The starting design was a helical minibinder of 91 residues, and the predictions could not settle on how it sat against its target, a FIMAH domain-containing protein from Paenibacillus. All structures and binding changes described here were computed for each variant, and none was measured.

Target sequence: MDLAVLENILNQYMASGEVKVPLANQLSQSIKQARHQWDKGSADQAVKKLEDFQKHLNKKSMAPYVTEAAKRTLHSRSQSLIQVWSS

Starting binder: STAKARRDLTIILKVLKPLIDEFAKKYPDLEDEDQKKRFKGAKEAFAELQEFNKLEGPSAEEIEARSKQALRAIDTVLDVAEEVEAARAAQ

Computed backbone of the complex, before any changes:
């Protein structure tokens, strides 16, 4: 339920080719930004960076760069983290 | 590494180019001034990034910074396209 779990899952999908450039780069950047904000104590901003992660993930034009299974897993895990960080 | 950073930028630019070309083909009569300015900015960024990618001296960090610019240009083209389609759907 933390950001490290989301990052590890993303890294596994990148290694398997289930998430590809340029989407891989967008998602990795969003995670790094969320971690930075969280480590600063800025939970509201960290949540915004995870919402950016989801925006990139769900763009129709990015569909060729992610499998549907990876997309659903990444969305679900990021949504759970958003809910935890928002409560 | 410098080599990985350059490979990633090259791939990002290969994705950005057809997005720009398809946007121009699909929306040749774009009239909204803000949308025109944003699309023009993405085209200019692409041209600058193509020239940057020919340089052999930049560090991995410099190349990664330019990849962020390229990713922002992709976001801009996609965002403007979605705005145009949403406006058409509302009519």
């Amino acid at each position: 339920m933390d950001l490290a779990v989301l990052e590890n899952i993303l890294n596994q999908y990148m290694a398997s080719g289930e998430v590809k450039v340029p989407l891989a780069n967008q998602l990795s950047q969003s995670i790094k930004q969320a971690r930075h904000q969280w480590d600063k104590g800025s939970a509201d901003q960290a949540v915004k960076k995870l919402e950016d992660f989801q925006k990139h993930l769900n763009k129709k034009s990015m569909a060729p760069y992610v499998t549907e299974a990876a997309k659903r897993t990444l969305h679900s895990r990021s949504q759970s983290l958003i809910q935890v960080w928002s409560s | 590494s410098t080599a990985k950073a350059r490979r990633d930028l090259t791939i990002i630019l290969k994705v950005l180019k057809p997005l720009i070309d398809e946007f121009a083909k699909k929306y040749p009569d774009l009239e909204d001034e803000d949308q025109k300015k944003r699309f023009k900015g993405a085209k200019e960024a692409f041209a600058e990034l193509q020239e940057f990618n020919k340089l052999e001296g930049p560090s991995a960090e410099e190349i990664e910074a330019r990849s962020k610019q390229a990713l922002r240009a992709i976001d801009t083209v996609l965002d403007v396209a979605e705005e145009v389609e949403a406006a058409r759907a509302a009519q």

Trial 1 put asparagine in place of Lys68, a residue on the binder's third helix with no assignable partner as yet. Following this replacement, the binder was predicted to bind more strongly, and it became the current lead. Asn68 formed a hydrogen bond to the target's Gln29. A short, neutral amide may have paired with that glutamine more readily than a long, charged lysine.

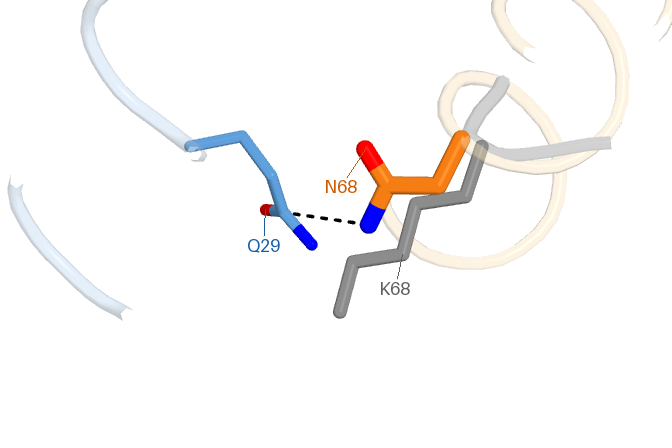
Asparagine in place of Lys68 near target Gln29, with the old side chain gray, the new one orange and the target blue. Each close-up shows one of several predicted models, with close polar atoms joined by dashes; the text counts only contacts that most of the models share.

Trial 2 combined asparagine in place of Ile12 with tyrosine in place of Leu78. Ile12, on the first helix, had rested against target Val21, Pro22 and Asn25, and Leu78, on the third, against target Lys59 and Ser61. Predicted binding deteriorated sharply, and the pair was dropped. No reliable pose remained. Either a polar amide on a hydrophobic patch or an oversized ring could have been responsible.

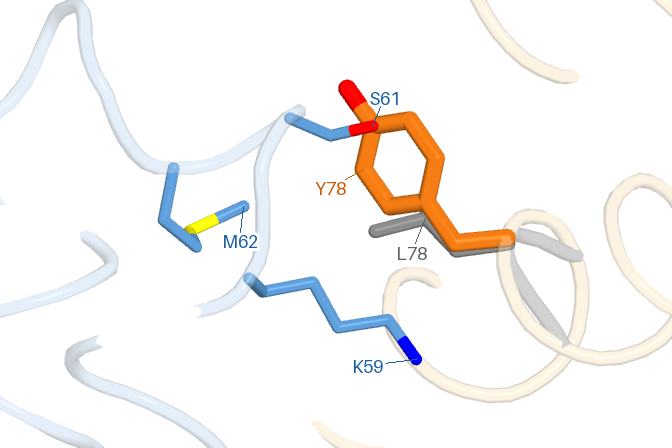
Tyrosine in place of Leu78, overlaid on the earlier pose, with target Lys59, Ser61 and Met62.

Trial 3 placed threonine in place of Ile12, at that same patch, and tyrosine in place of Asp75, which had hydrogen-bonded to target Gln26. The variant was predicted to be strongly affinity-lowering and was set aside. Its position on the target became uncertain. Threonine offers less hydrophobic surface, and tyrosine probably could not reproduce aspartate's short reach, but the effects were not separable.

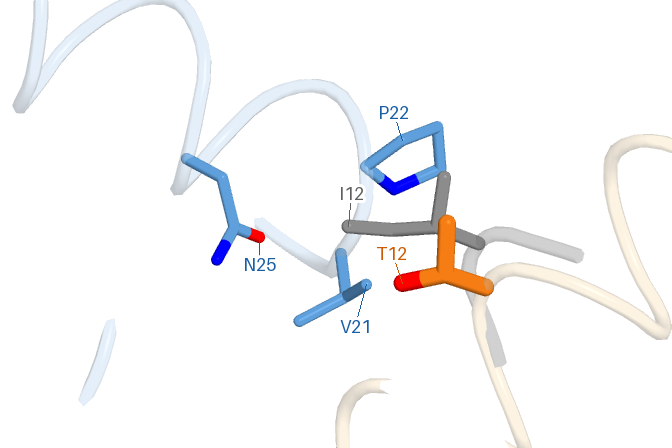
Threonine in place of Ile12, overlaid on the earlier pose, with target Val21, Pro22 and Asn25.

Trial 4 was leucine in place of Val15, which had lain against target Pro22. The modeling suggested much looser binding than for the current lead, so valine stayed. The binder no longer docked convincingly. Since leucine is also hydrophobic, the likely trouble was its extra length or different branching in a snug space.

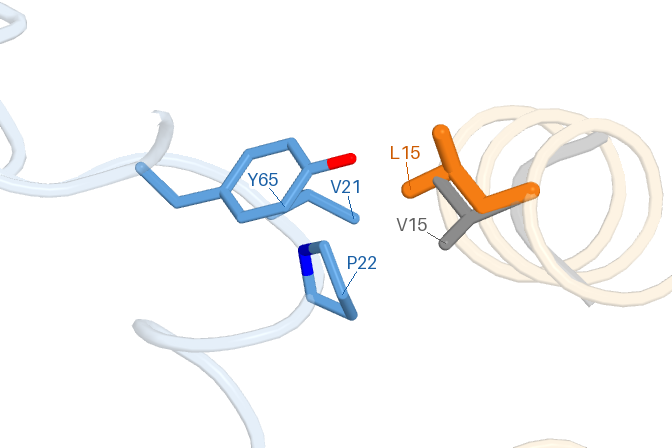
Leucine in place of Val15, with target Val21, Pro22 and Tyr65.

Trial 5 introduced proline in place of Glu82, a salt-bridge partner of target Lys59. Afterward the binder was expected to bind far more weakly, and glutamate was retained. No dependable complex emerged. Proline removes the negative charge and also lacks the backbone hydrogen that a helix uses for bonding, so both losses may have mattered.

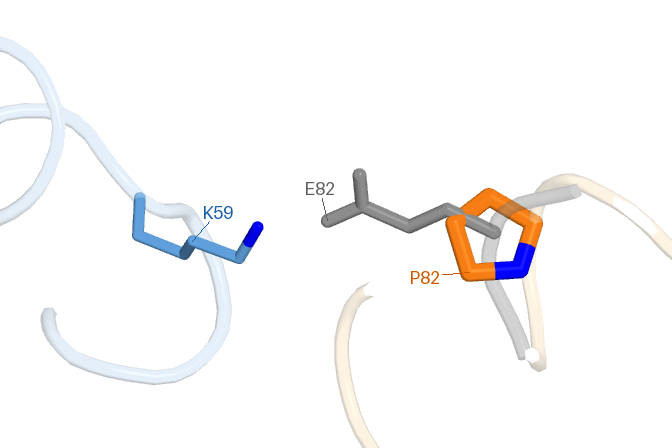
Proline in place of Glu82, overlaid on the earlier pose, with target Lys59.

Trial 6 paired valine in place of Ile12, facing target Val21, Pro22 and Asn25, with glutamine in place of Leu78, facing target Lys59 and Ser61. Computed binding fell steeply, and neither was kept. New contacts could not be assigned. Trimming one hydrophobic side chain while making another polar plausibly weakened the packing of both helices.

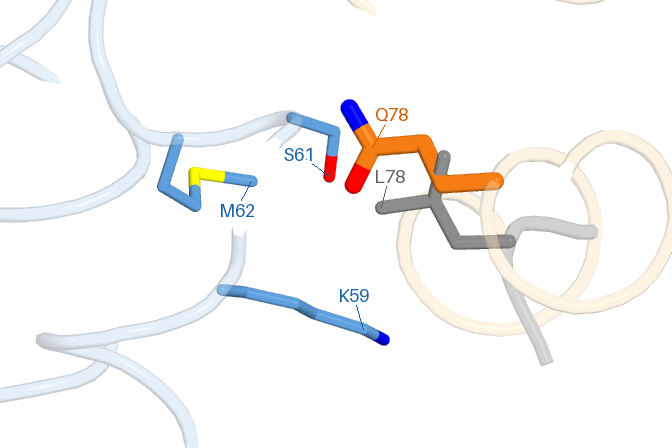
Glutamine in place of Leu78, with target Lys59, Ser61 and Met62.

Trial 7 used phenylalanine in place of Asp8 and histidine in place of Asn68. The old residues had hydrogen-bonded to target Asn25 and Gln29, respectively. The prediction classed this variant as severely affinity-lowering, leaving the current lead unchanged. The pose was unresolved. Phenylalanine's ring cannot supply aspartate's hydrogen bond, though the bulkier histidine may have contributed too.

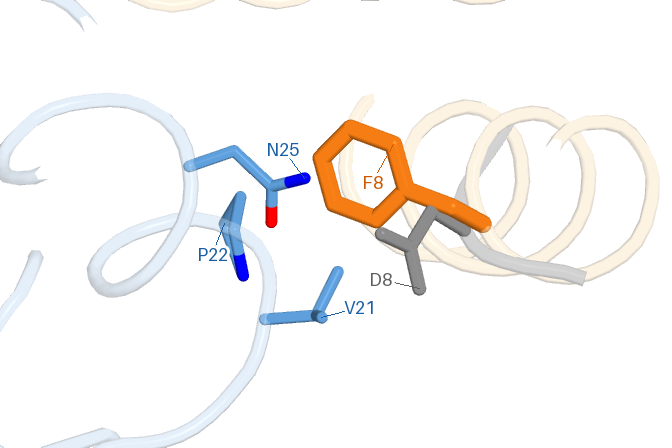
Phenylalanine in place of Asp8, overlaid on the earlier pose, with target Val21, Pro22 and Asn25.

Trial 8 changed two neighbors of target Lys59, with phenylalanine in place of Leu78, which had packed against it, and aspartate in place of Glu82, which had paired with its charge. The modeled complex pointed to far looser binding, and both were discarded. The placement was too uncertain to read. The ring may have crowded the site, or the shorter acid may have failed to reach the lysine.

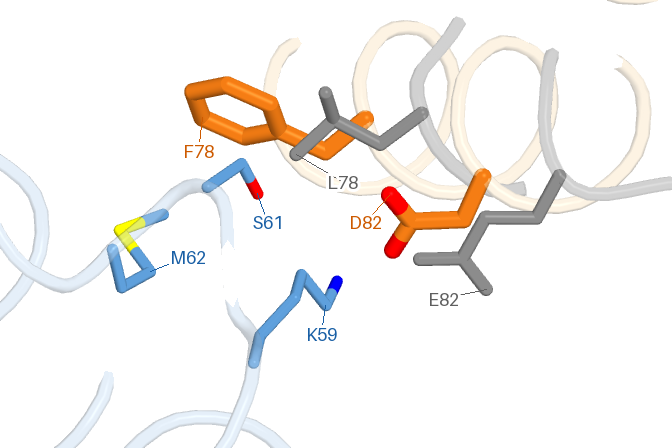
Phenylalanine in place of Leu78 and aspartate in place of Glu82, with target Lys59, Ser61 and Met62.

Trial 9 brought leucine in place of Ile11, which had touched target Val21, and serine in place of Asp79, another salt-bridge partner of target Lys59. This binder was predicted to bind more weakly, a smaller setback than the preceding ones, and was not carried forward. It also lacked a settled pose. Losing the charge was a reasonable explanation, although the altered shape at position 11 could not be excluded.

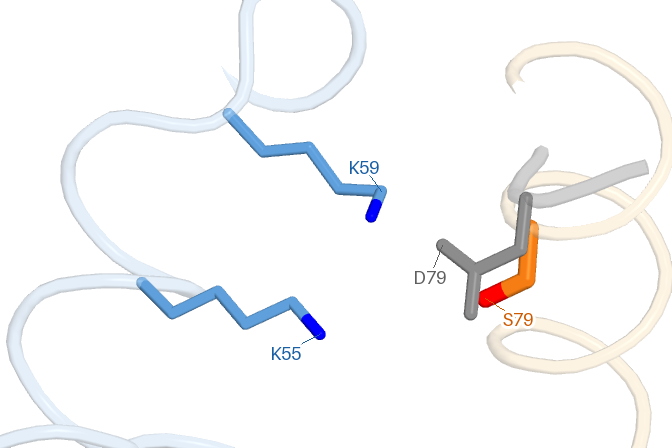
Serine in place of Asp79, with target Lys55 and Lys59.

Trial 10 had leucine in place of Ile74, which had contacted target Pro22, and isoleucine in place of Leu78, beside target Lys59 and Ser61. Predicted binding improved, and both joined the current lead. Leu74 still met Pro22, Ile78 kept Ser61 but not Lys59, and binder Ile12 lost touch with target Val21. Those contacts did not explain the gain, and neither replacement could be credited alone.

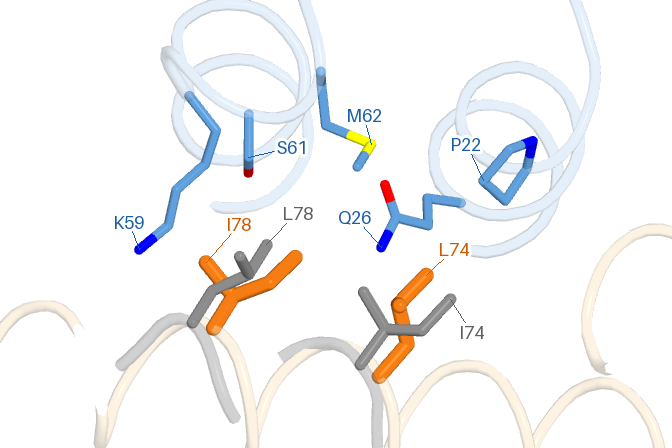
Leucine in place of Ile74 and isoleucine in place of Leu78, with target Pro22, Gln26, Lys59, Ser61 and Met62.

Trial 11 put phenylalanine in place of Leu19, a first-helix residue with no consistent partner on the target. The variant was computed to be affinity-enhancing and took over as the current lead. Phe19 lay against target Ser61 and Met62. The larger side chain apparently spanned a gap that leucine could not, and methionine generally packs well with aromatic rings.

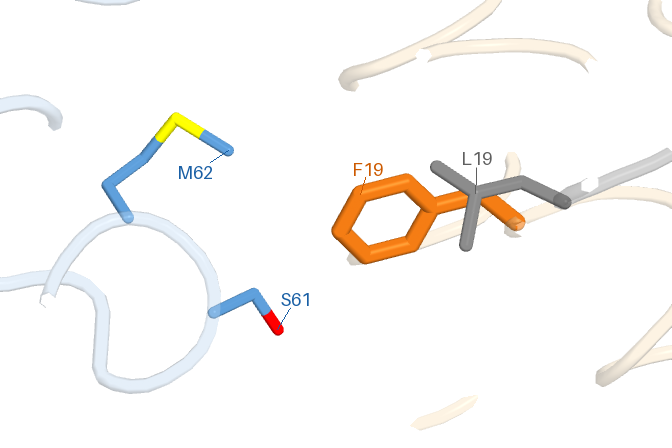
Phenylalanine in place of Leu19, with target Ser61 and Met62.

Trial 12 combined proline in place of Ala3, which had made no lasting target contact, with threonine in place of Asp75, the hydrogen-bond partner of target Gln26. The modeled complex suggested tighter binding, and both were carried forward. Pro3 stayed out of steady contact, while Thr75 preserved the hydrogen bond. Binder Asn68 now packed against target Gln29, and binder Leu71 reached target Pro22. A small, neutral hydroxyl side chain may have let the third helix seat more closely, but a role for the proline remained possible.

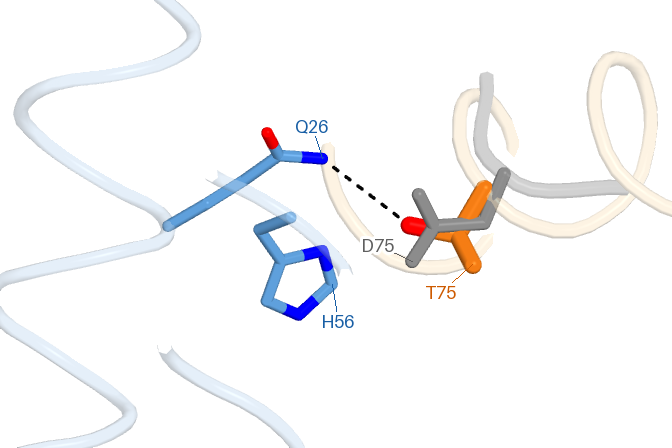
Threonine in place of Asp75, with target Gln26 and His56.

Trial 13 was asparagine in place of Leu71, which had nestled among target Pro22, Asn25 and Gln26. Following the replacement, the binder was predicted to bind much more weakly, so leucine stayed. Asn71 only grazed Asn25 and Gln26 and no longer reached Pro22. Despite its amide groups, this part of the target seemed to need hydrophobic filling.

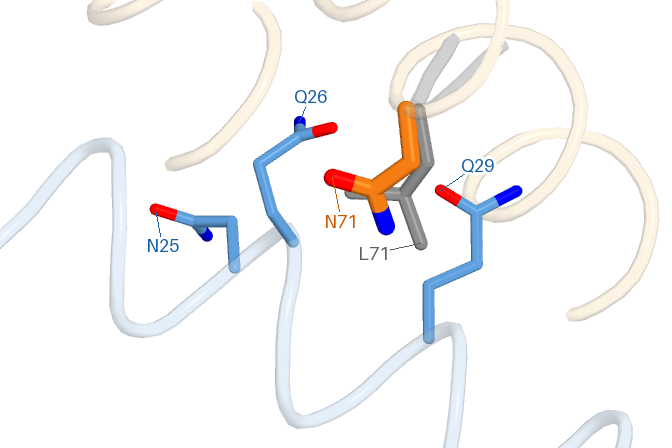
Asparagine in place of Leu71, with the previous binder overlaid on the new pose beside target Asn25, Gln26 and Gln29.

Trial 14 paired valine in place of Ile12, then resting on target Pro22, with serine in place of Asn68, then against target Gln29. Computed binding deteriorated greatly, and the current lead stood. Ser68 hydrogen-bonded to Gln29, but Val12 merely brushed target Asn25. The binder also lost the bond from Asp8 to that asparagine, along with the packing of Val15 on target Tyr65 and Leu71 on target Pro22. The interface appeared to have shifted broadly, through either replacement or both.

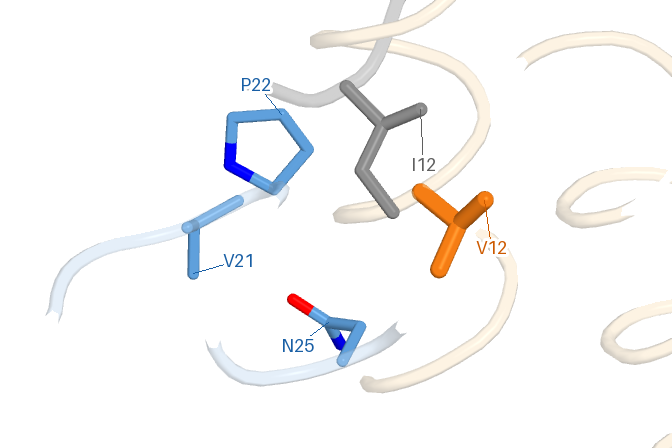
Valine in place of Ile12, with target Val21, Pro22 and Asn25.

Trial 15 introduced glutamate in place of Lys14 and lysine in place of Pro18, neither of which had regularly touched the target. The variant was predicted to be affinity-enhancing and became the current lead. Glu14 found no steady partner and Lys18 only skimmed target Tyr65, so contacts explained little. Removing a proline may have steadied the first helix, as could placing opposite charges about a turn apart.

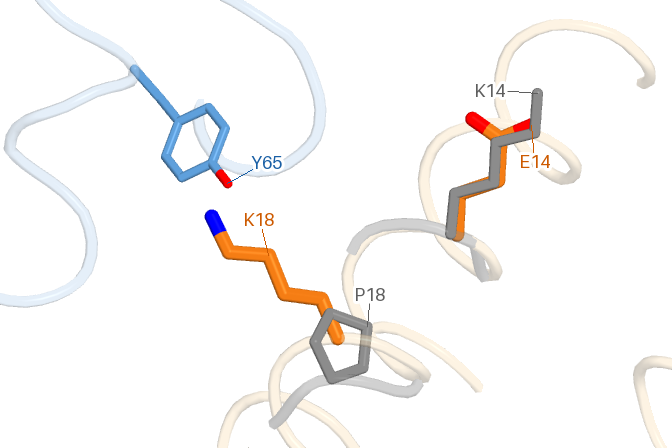
Glutamate in place of Lys14 and lysine in place of Pro18, with target Tyr65.

Trial 16 used methionine in place of Ile12, which by then again contacted target Val21, Pro22 and Asn25, and glutamate in place of Asp79, salt-bridged to target Lys59. The modeling indicated far looser binding, and neither was adopted. No trustworthy arrangement was found. Both replacements kept their general chemistry while adding length, which suggested a problem of fit.

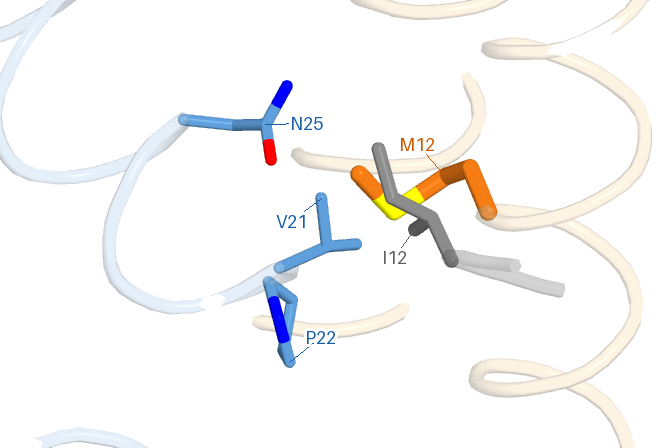
Methionine in place of Ile12, with target Val21, Pro22 and Asn25.

Trial 17 put alanine in place of Ile12, against the same target patch, with nothing else changed. The binder was expected to bind far more weakly, and isoleucine was kept. The variant had no well-defined pose, probably because a methyl group left the patch underfilled. This isolated the importance of position 12, in keeping with the poor predictions for every variant carrying asparagine, threonine, valine or methionine there.

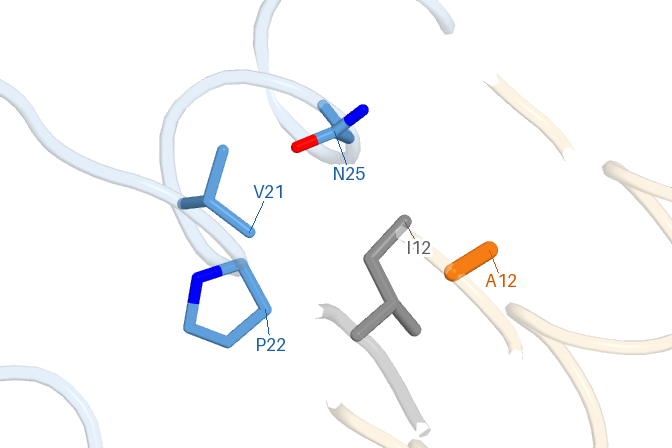
Alanine in place of Ile12, with target Val21, Pro22 and Asn25.

The best design overall came from trial 15 and had acquired Pro3, Glu14, Lys18, Phe19, Asn68, Leu74, Thr75 and Ile78. Its predicted binding was far better than the start's, and its interface was modeled with confidence.

Final binder: STPKARRDLTIILEVLKKFIDEFAKKYPDLEDEDQKKRFKGAKEAFAELQEFNKLEGPSAEEIEARSNQALRALTTVIDVAEEVEAARAAQ

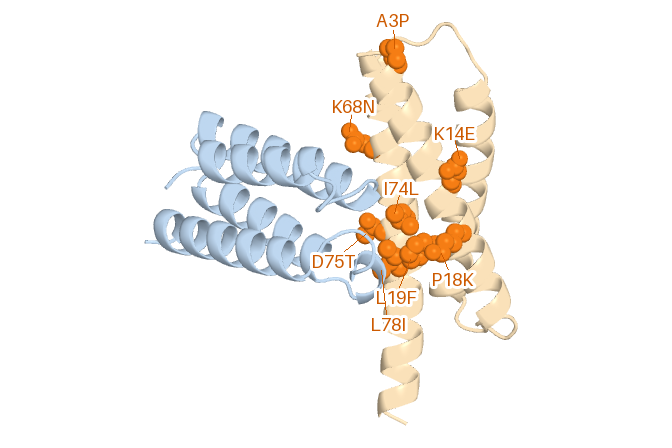
The whole final complex, with the target pale blue, the binder pale orange and side chains that differ from the start as orange spheres.

Taken together, the predictions favored a binder whose first and third helices gathered closely fitting aliphatic side chains around target Val21 and Pro22. Binder Ile11, Ile12, Val15, Leu71 and Leu74 formed that center, with single replacements supporting Ile12, Val15 and Leu71 most directly. An aromatic ring at binder position 19 extended the packing to target Ser61 and Met62.

Around that center, the favored design met the target's amides with compact polar residues: binder Asp8 at Asn25, Thr75 at Gln26 and Asn68 at Gln29. It met the target's lysines with acids: binder Glu64 at Lys32, and Asp79 and Glu82 at Lys59, where binder Ile78 also packed.

The predictions argued against shrinking binder Ile12, enlarging Val15, making Leu71 polar or putting proline at position 82. With less certainty, because the replacements came in pairs, they also disfavored rings at binder positions 8, 68, 75 and 78, a polar residue at 78, and changes to the length or charge of the acids facing target Lys59.